The target is a CdiI immunity protein domain-containing protein from Chryseobacterium, and the binder is a 94-residue minibinder.

Target sequence: METQITEVNRIIDTYLNFEFLSAIDEGQYKETVIEFFKNMDQLKARGLDKNDEFIRFINEIYYDRSEKFEEHPVYEERIQTVFSEITEYCSPPYFWTTPLEVYLKNKWGLLVNDDI

Starting binder, the first parent sequence: PSLVERLLEIRSKVDPKKFYMLMFRLHQVLLVASERGPEKLEEAIEKMEESLKKFIEKNEEQREMLEEVFDELVELAKEDIKEWLEVLDKFLRQ

Backbone model:
């Protein structure tokens, strides 16, 4: 039963697919980042971690999509930024060890439940 | 200086965001290609050479330094891909 990796794949296909991630403006991208990490956080709470299987899966997706990068630098930047966070090629705070709202605020400057 | 240290020197003299994006792409692509087999790795190394050449063309003021370090990176990938991957991993975690 590979349910967590299957759910990760679905989350990536939903929020980080080429057509969507290439087309949205910066405000929509910020909302997408919030939703992506909210969904990943639910899996984190259920025991998903950055083990070798997860890392390998992310690497394979990145490799498969890399053919688009030369012609689509905005897409490369956006997906690389997100993928570097979930594989921890980044500086602190880390998604995997930081409460979601603190992570989004301190890494991304984003607020989950903004009443403004 | 170590190869990691020479990559850090490049970072200090070029656009650090663009350099990191290139190095991250190369690392991830060669990692997977190396696992797919020698033909895929050879293809990835050839693509890496072209990407590195384009980066040099966009950073002409640093050409001599870039050519020296990038030639060494390409040779390392051909001779010892495991060590190449370790060098890039160390750089990207800085």
């Amino acid at each position: 039963m590979e349910t967590q990796i299957t759910e990760v794949n679905r989350i990536i296909d939903t929020y980080l697919n080429f057509e969507f991630l290439s087309a949205i403006d910066e405000g929509q991208y910020k909302e997408t980042v919030i939703e992506f990490f909210k969904n990943m956080d639910q899996l984190k709470a259920r025991g998903l971690d950055k083990n070798d299987e997860f890392i390998r899966f992310i690497n394979e997706i990145y490799y498969d999509r890399s053919e688009k990068f030369e012609e689509h630098p905005v897409y490369e930047e956006r997906i690389q930024t997100v993928f570097s966070e979930i594989t921890e090629y980044c500086s602190p705070p880390y998604f995997w060890t930081t409460p979601l709202e603190v992570y989004l605020k301190n890494k991304w400057g984003l607020l989950v439940n903004d009443d403004i | 200086p170590s190869l990691v240290e020479r990559l850090l020197e490049i970072r200090s003299k070029v656009d650090p965001k663009k350099f990191y994006m290139l190095m991250f792409r190369l690392h991830q692509v060669l990692l997977v290609a190396s696992e797919r087999g020698p033909e895929k790795l050879e293809e990835a190394i050839e693509k890496m050479e072209e990407s590195l050449k384009k980066f040099i063309e966009k950073n002409e003021e640093q050409r001599e330094m870039l050519e020296e370090v990038f030639d060494e990176l390409v040779e390392l990938a051909k001779e010892d891909i495991k060590e190449w991957l370790e060098v890039l991993d160390k750089f990207l975690r800085q």

Every structure and binding effect described here is computed, not measured; plausible as they may be, they remain predictions.

Would Arg25→Phe together with Leu31→Pro, both on the binder's second helix, make the binder better than the parent sequence? Probably not; it is predicted to bind worse, so the parent sequence stays, as it does whenever a candidate fails to beat it. Arg25 lies against the target's Phe69 and forms a salt bridge with its Glu76. Phe25 keeps Phe69 and adds Tyr62, but an aromatic ring cannot replace the charge pairing. Leu31 only grazes the target's Asn59, and Pro31 loses even that; proline also tends to disrupt helices, so either mutation could be responsible.

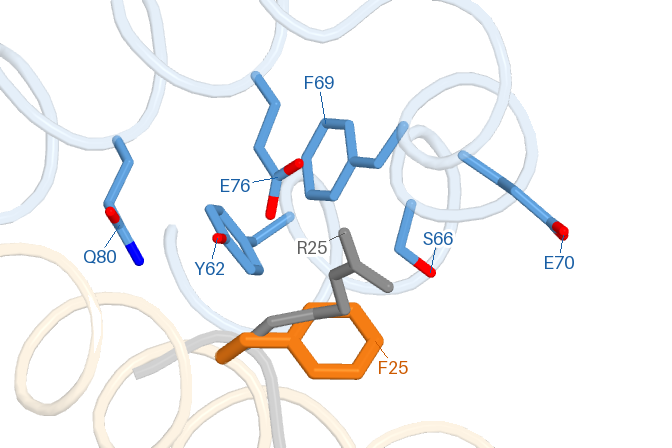
Arg25→Phe, with the old side chain in gray, the new one in orange and target residues including Tyr62, Phe69 and Glu76 in blue. The close-ups each come from a single predicted structure, whose polar contacts are dashed; only those that persist from model to model count as bonds in the text.

Explain whether the Glu35→Ala, Arg36→Phe variant gains or loses affinity for the target compared with the parent sequence. It loses affinity, and the predicted drop is large. Arg36, on the second helix, makes salt bridges with the target's Glu60 and Asp64 and rests on Tyr63. Phe36 keeps only Tyr63, and the lost charge pairing probably matters. Glu35 sits near Glu60, a like charge, and Ala35 removes that clash but touches nothing.

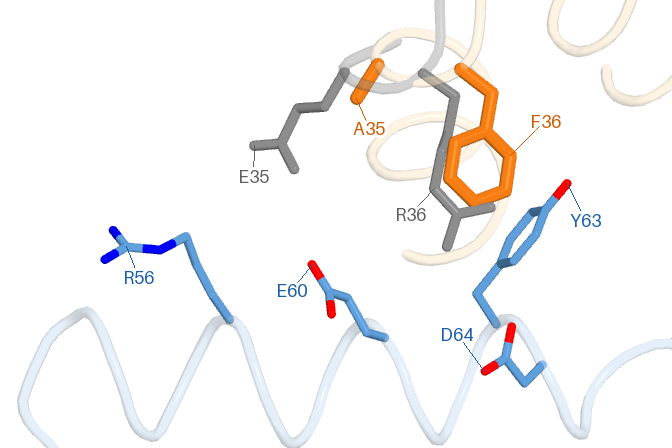
Arg36→Phe and Glu35→Ala near the target's Glu60, Tyr63 and Asp64.

Could you possibly give me your verdict on Gln28→Tyr with Arg36→Tyr: a help, a hindrance, or neither for binding the target? A hindrance, by prediction. Tyr28 does well on paper: it keeps the target's Tyr62 and gains contact and a hydrogen bond with Asn59. Tyr36, however, gives up both of Arg36's salt bridges and merely brushes Glu60. The lost positive charge is a likely reason, though the two mutations are not separated.

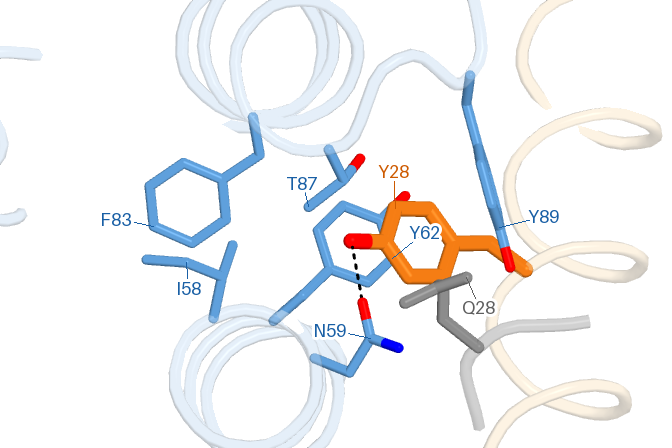
Gln28→Tyr beside the target's Asn59 and Tyr62.

Glu35→Phe plus Asp89→Tyr: good idea or bad idea for binding? Bad idea; binding is predicted to drop. Asp89, on the binder's fifth helix, hydrogen-bonds to the target's Tyr89. Tyr89 of the binder still lies against that residue but no longer makes the hydrogen bond, which may be part of the cost. Phe35 loses the like-charge proximity to Glu60 yet finds no steady contact, leaving a greasy side chain without a partner on the target.

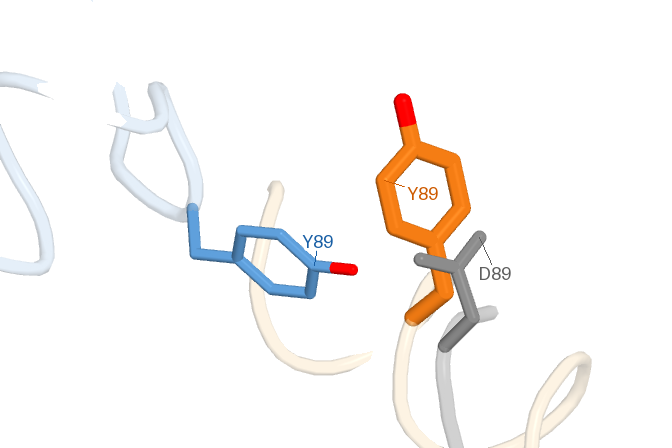
Asp89→Tyr next to the target's Tyr89.

Does combining Met21→Gln with Leu92→Gln impair binding of this binder to the target? Yes, binding is predicted to be impaired. Met21, on the second helix, covers the target's Glu76, Glu77 and Gln80; Gln21 swaps that contact for a hydrogen bond to Thr81. On the fifth helix, Gln92 still touches the target's Tyr89, as Leu92 does, and adds a hydrogen bond to the backbone of Thr87. The new polar bonds apparently do not repay the lost nonpolar surface.

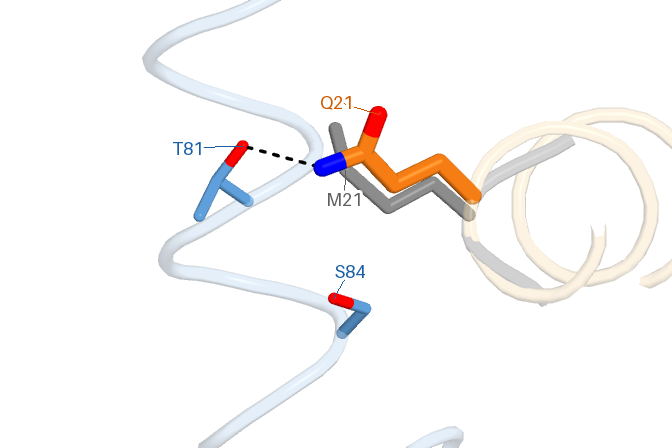
Met21→Gln near the target's Thr81 and Ser84, with the old binder laid onto the new pose.

Classify the effect of Gln28→Ala with Glu35→Gln on binding to the target as increased, decreased, or unchanged. Increased, according to the prediction, so both mutations are carried into a new parent sequence. Ala28 still touches the target's Tyr62 despite its smaller size. Gln35 replaces a negative charge near Glu60 with a neutral side chain that just reaches Arg56. Relief from like-charge repulsion is a reasonable inference, but the credit cannot be divided between the two.

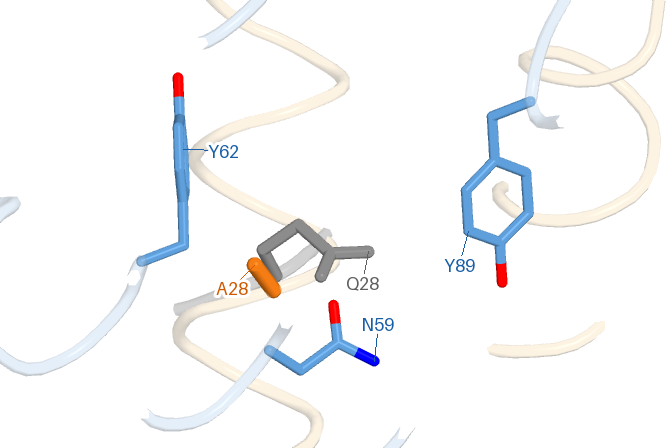
Gln28→Ala near the target's Asn59, Tyr62 and Tyr89.

Would Ala28→Asn with Gln62→His make the binder better? Probably, yes; it is predicted to improve on the parent sequence and replaces it. The Asn28 side chain hydrogen-bonds to the backbone of the target's Asn59 and Tyr63, and it touches both Tyr62 and Tyr63, where Ala28 reaches only Tyr62. A small polar side chain seems to suit this spot. Position 62 is in a loop and has no steady target contact before or after, so the contacts give His62 no clear role.

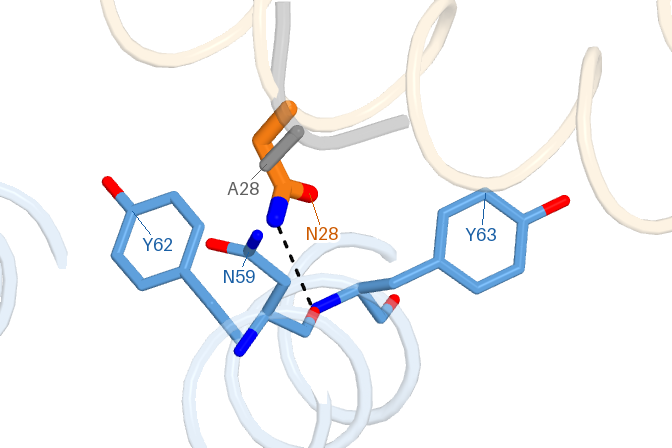
Ala28→Asn beside the target's Asn59, Tyr62 and Tyr63.

Explain whether the Phe24→Tyr, Arg25→His variant gains or loses affinity for the target compared with the parent sequence. It is predicted to lose affinity. Phe24, on the second helix, meets the target's Tyr62, Gln80, Phe83, Ser84 and Tyr89; Tyr24 keeps all but Gln80. His25 still touches Phe69 and gains contact and a hydrogen bond with Tyr62, but loses the salt bridge with Glu76. The weaker charge pairing and the added hydroxyl in a largely aromatic pocket are both possible causes.

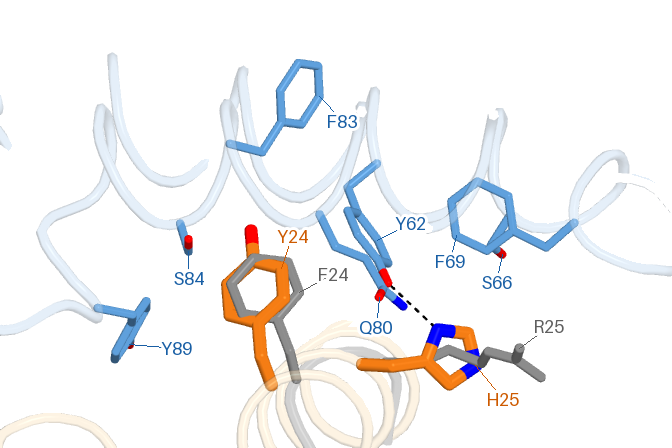
Phe24→Tyr and Arg25→His among the target's Tyr62, Phe69, Phe83 and Tyr89.

Could you possibly give me your verdict on Lys17→Arg with Lys54→Asp: a help, a hindrance, or neither for binding the target? Neither, really; predicted binding is about the same, and the parent sequence stays. Arg17 trades Lys17's contact with the target's Glu77 for a hydrogen bond to that residue's backbone, keeps one to Thr81 and adds one to Gln80. Meanwhile Asp54, on the third helix, loses Lys54's salt bridge with Glu70. Gains at 17 may offset the loss at 54, or neither may matter much.

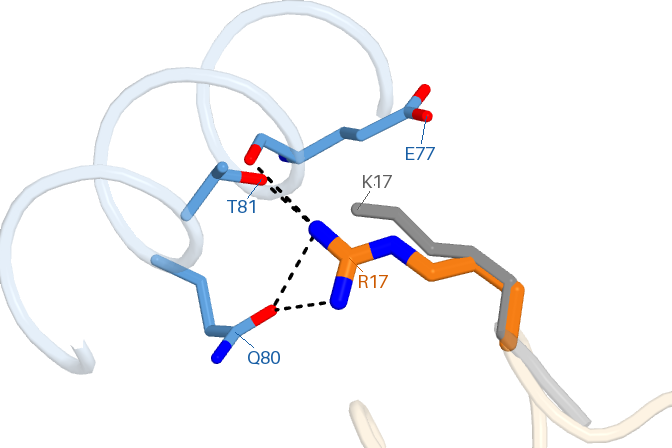
Lys17→Arg near the target's Glu77, Gln80 and Thr81.

Arg25→Lys plus Leu31→Phe: good idea or bad idea for binding? Neither, really; binding is predicted to hold about steady. Lys25 loses contact with the target's Phe69 and only grazes Glu76, but it keeps the positive charge. Phe31 reaches Arg56 and Asn59, more than Leu31 does. That extra contact may compensate for the weaker hold at position 25, though the pair cannot be untangled.

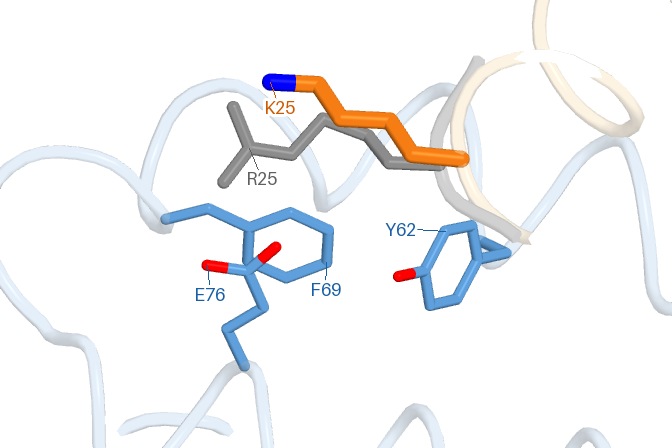
Arg25→Lys near the target's Tyr62, Phe69 and Glu76.

Does Phe24→Trp with Gln94→Met impair binding of this binder to the target? Yes, the prediction is that it does. Trp24 touches the same five target residues as Phe24, so the contact list alone does not explain the result; the larger ring may simply fit less comfortably. Gln94, in the loop at the binder's end, only skims the target's Ser91, and Met94 loses that.

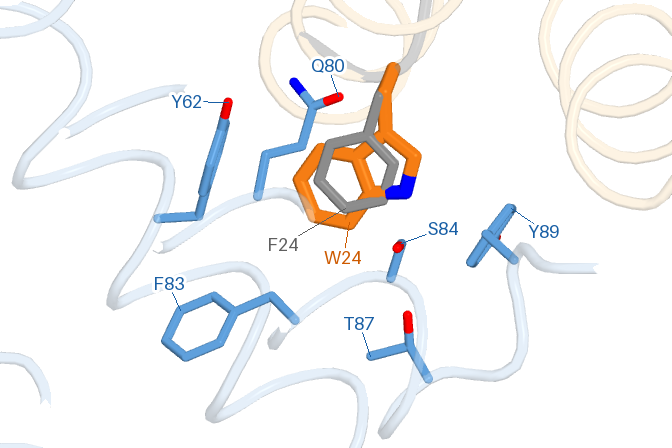
Phe24→Trp among the target's Tyr62, Gln80, Phe83, Ser84 and Tyr89.

Classify the effect of Tyr20→Phe with Gln94→Asn on binding to the target as increased, decreased, or unchanged. Increased, by prediction, and both mutations join the parent sequence. Tyr20, on the second helix, touches the target's Gln80 and hydrogen-bonds to the backbone of Tyr89. Phe20 keeps Gln80 but gives up the hydrogen bond, so the gain is not obvious from contacts; sparing a polar hydroxyl from partial burial may help. Asn94 loses Gln94's faint touch on Ser91.

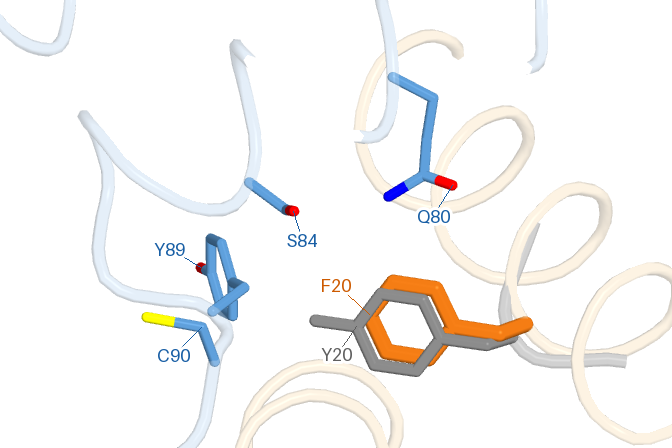
Tyr20→Phe near the target's Gln80, Ser84, Tyr89 and Cys90.

Would Phe24→Met with Val32→Ser make the binder better? Probably not; it looks far worse in the prediction. Met24 loses the target's Tyr62 and Phe83, two aromatic partners of Phe24. Ser32, also on the second helix, keeps Tyr63 and swaps Val32's contact with Asn59 for a hydrogen bond to its backbone. Losing aromatic and nonpolar surface together is a plausible reason.

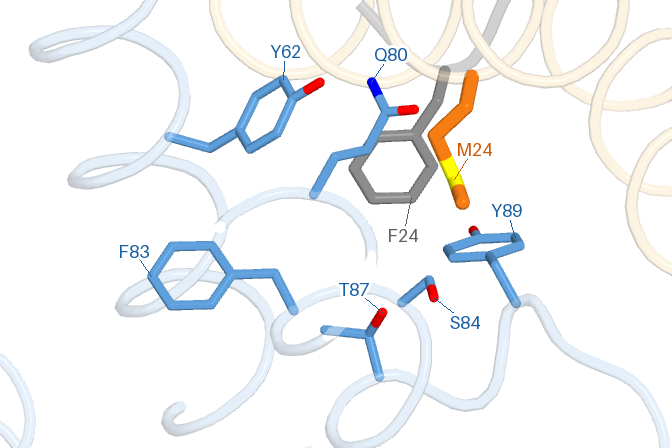
Phe24→Met among the target's Tyr62, Gln80, Phe83, Ser84 and Tyr89.

Explain whether the Phe24→Ile, Val32→Met variant gains or loses affinity for the target compared with the parent sequence. It loses affinity, with a large predicted drop. Ile24 retains only the target's Gln80 and Tyr89, missing Tyr62, Phe83 and Ser84. Met32 keeps Asn59 and Tyr63 and adds Glu60, so the shrunken contact at position 24 is the likelier problem, though not an isolated one.

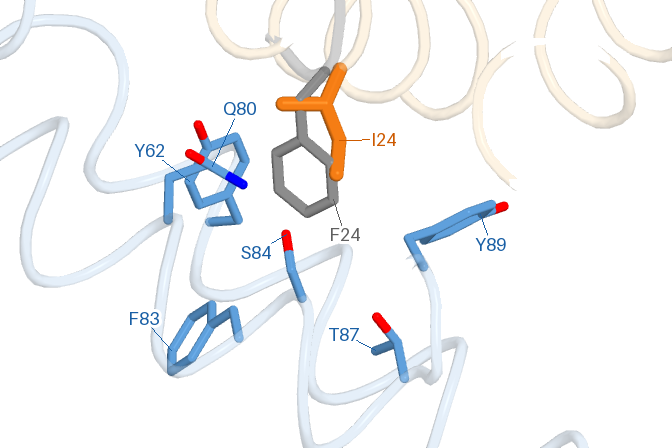
Phe24→Ile among the target's Tyr62, Gln80, Phe83, Ser84 and Tyr89.

Could you possibly give me your verdict on Asp89→Ser with Leu92→Lys: a help, a hindrance, or neither for binding the target? A hindrance, and a large one by prediction. Ser89 hardly meets the target's Tyr89 and loses Asp89's hydrogen bond to it. Lys92 still touches Tyr89 and adds Cys90, but it puts a charge where Leu92 offers a nonpolar surface to an aromatic ring. Either change could weaken this patch.

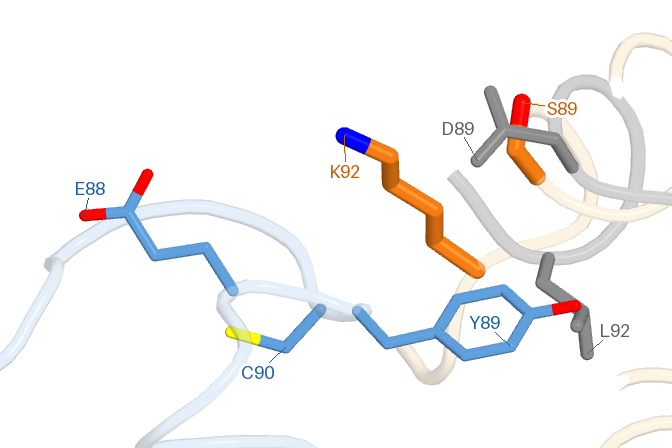
Leu92→Lys and Asp89→Ser near the target's Glu88, Tyr89 and Cys90.

Phe20→Gln plus Arg36→Lys: good idea or bad idea for binding? Bad idea; binding is predicted to drop. Gln20 has only a slight touch on the target's Gln80, where Phe20 makes firmer contact. Lys36 preserves the salt bridge with Glu60 but loses Tyr63. Less nonpolar contact at both positions is a reasonable explanation.

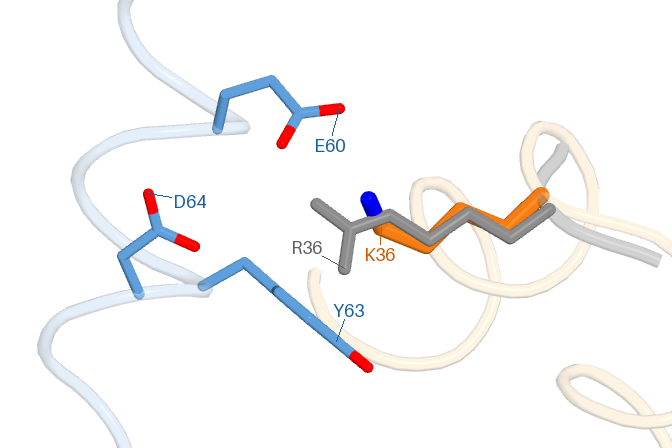
Arg36→Lys near the target's Glu60, Tyr63 and Asp64.

Does Phe24→Tyr with Leu92→Trp impair binding of this binder to the target? Yes, and the predicted loss is large. Tyr24 loses the target's Phe83 while keeping Phe24's other partners. Trp92 still lies against Tyr89, as Leu92 does, but Asp89's hydrogen bond to that tyrosine disappears. The bulkier side chain may crowd the patch, though the contacts do not prove it.

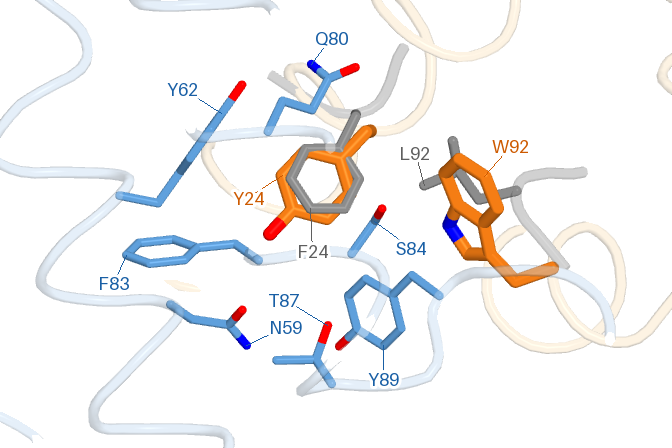
Phe24→Tyr and Leu92→Trp among the target's Tyr62, Gln80, Phe83, Ser84 and Tyr89.

Classify the effect of Asn28→Phe with Leu92→Tyr on binding to the target as increased, decreased, or unchanged. Decreased, and by a large predicted margin. Phe28 touches the target's Asn59, Tyr62 and Tyr89, but cannot make Asn28's side-chain hydrogen bonds to the backbone of Asn59 and Tyr63. Tyr92 keeps Leu92's contact with Tyr89. The lost hydrogen bonds are a likely contributor, without clearing Tyr92.

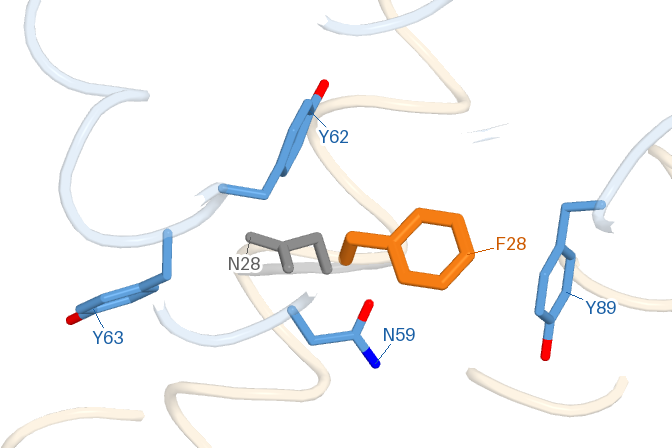
Asn28→Phe near the target's Asn59, Tyr62, Tyr63 and Tyr89.

Would Arg25→Asn with Arg93→Val make the binder better? Probably not; it looks far worse in the prediction. Asn25 gains contact and a hydrogen bond with the target's Tyr62 but loses Phe69 and the salt bridge with Glu76. On the fifth helix, Val93 still touches Tyr89 but loses Arg93's hydrogen bond to the backbone of Glu88. Giving up two positive charges beside an acidic target surface probably hurts.

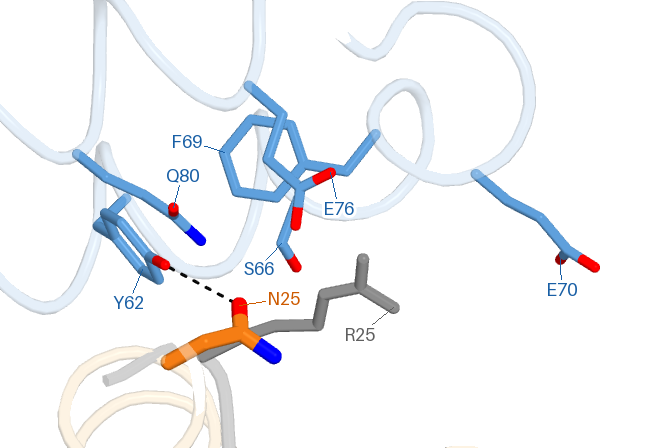
Arg25→Asn near the target's Tyr62, Phe69 and Glu76.

The best design overall is therefore the parent sequence holding Phe20, Asn28, Gln35, His62 and Asn94, predicted to bind far better than the starting binder: PSLVERLLEIRSKVDPKKFFMLMFRLHNVLLVASQRGPEKLEEAIEKMEESLKKFIEKNEEHREMLEEVFDELVELAKEDIKEWLEVLDKFLRN

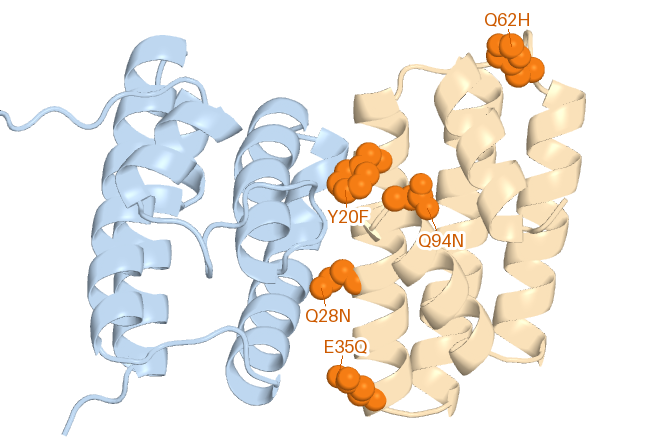
The whole final complex, with the target in pale blue, the binder in pale orange and the side chains that differ from the start as orange spheres.

What does this target want from a binder? The predictions favor a second helix that combines an aromatic anchor with positive charge. Phe24 is the anchor, set among the target's Tyr62, Phe83 and Tyr89; Tyr, Trp, Met and Ile all fare worse there, always alongside another mutation. Arg25 and Arg36 face acidic residues. Neutral replacements accompany losses at both, while Lys is tolerated at 25 in one pairing but not at 36 in another.

Position 28 favors a small side chain, best of all Asn, which can bond to the target's backbone; large aromatics there coincide with losses. Position 20 favors Phe over Gln, and Met21 and Val32 are best kept nonpolar, though Val32 is tested only alongside changes at 24. On the fifth helix, keep Asp89, Leu92 and Arg93 around the target's Tyr89. At position 35, neutral Gln appears in a better design, but Ala and Phe do not, so removing the charge is no guarantee. Lys54's salt bridge looks dispensable, at least when Arg is at 17. Above all, avoid trading charge pairs or well-matched nonpolar contact for a few new hydrogen bonds: more contacts do not reliably mean better predicted binding.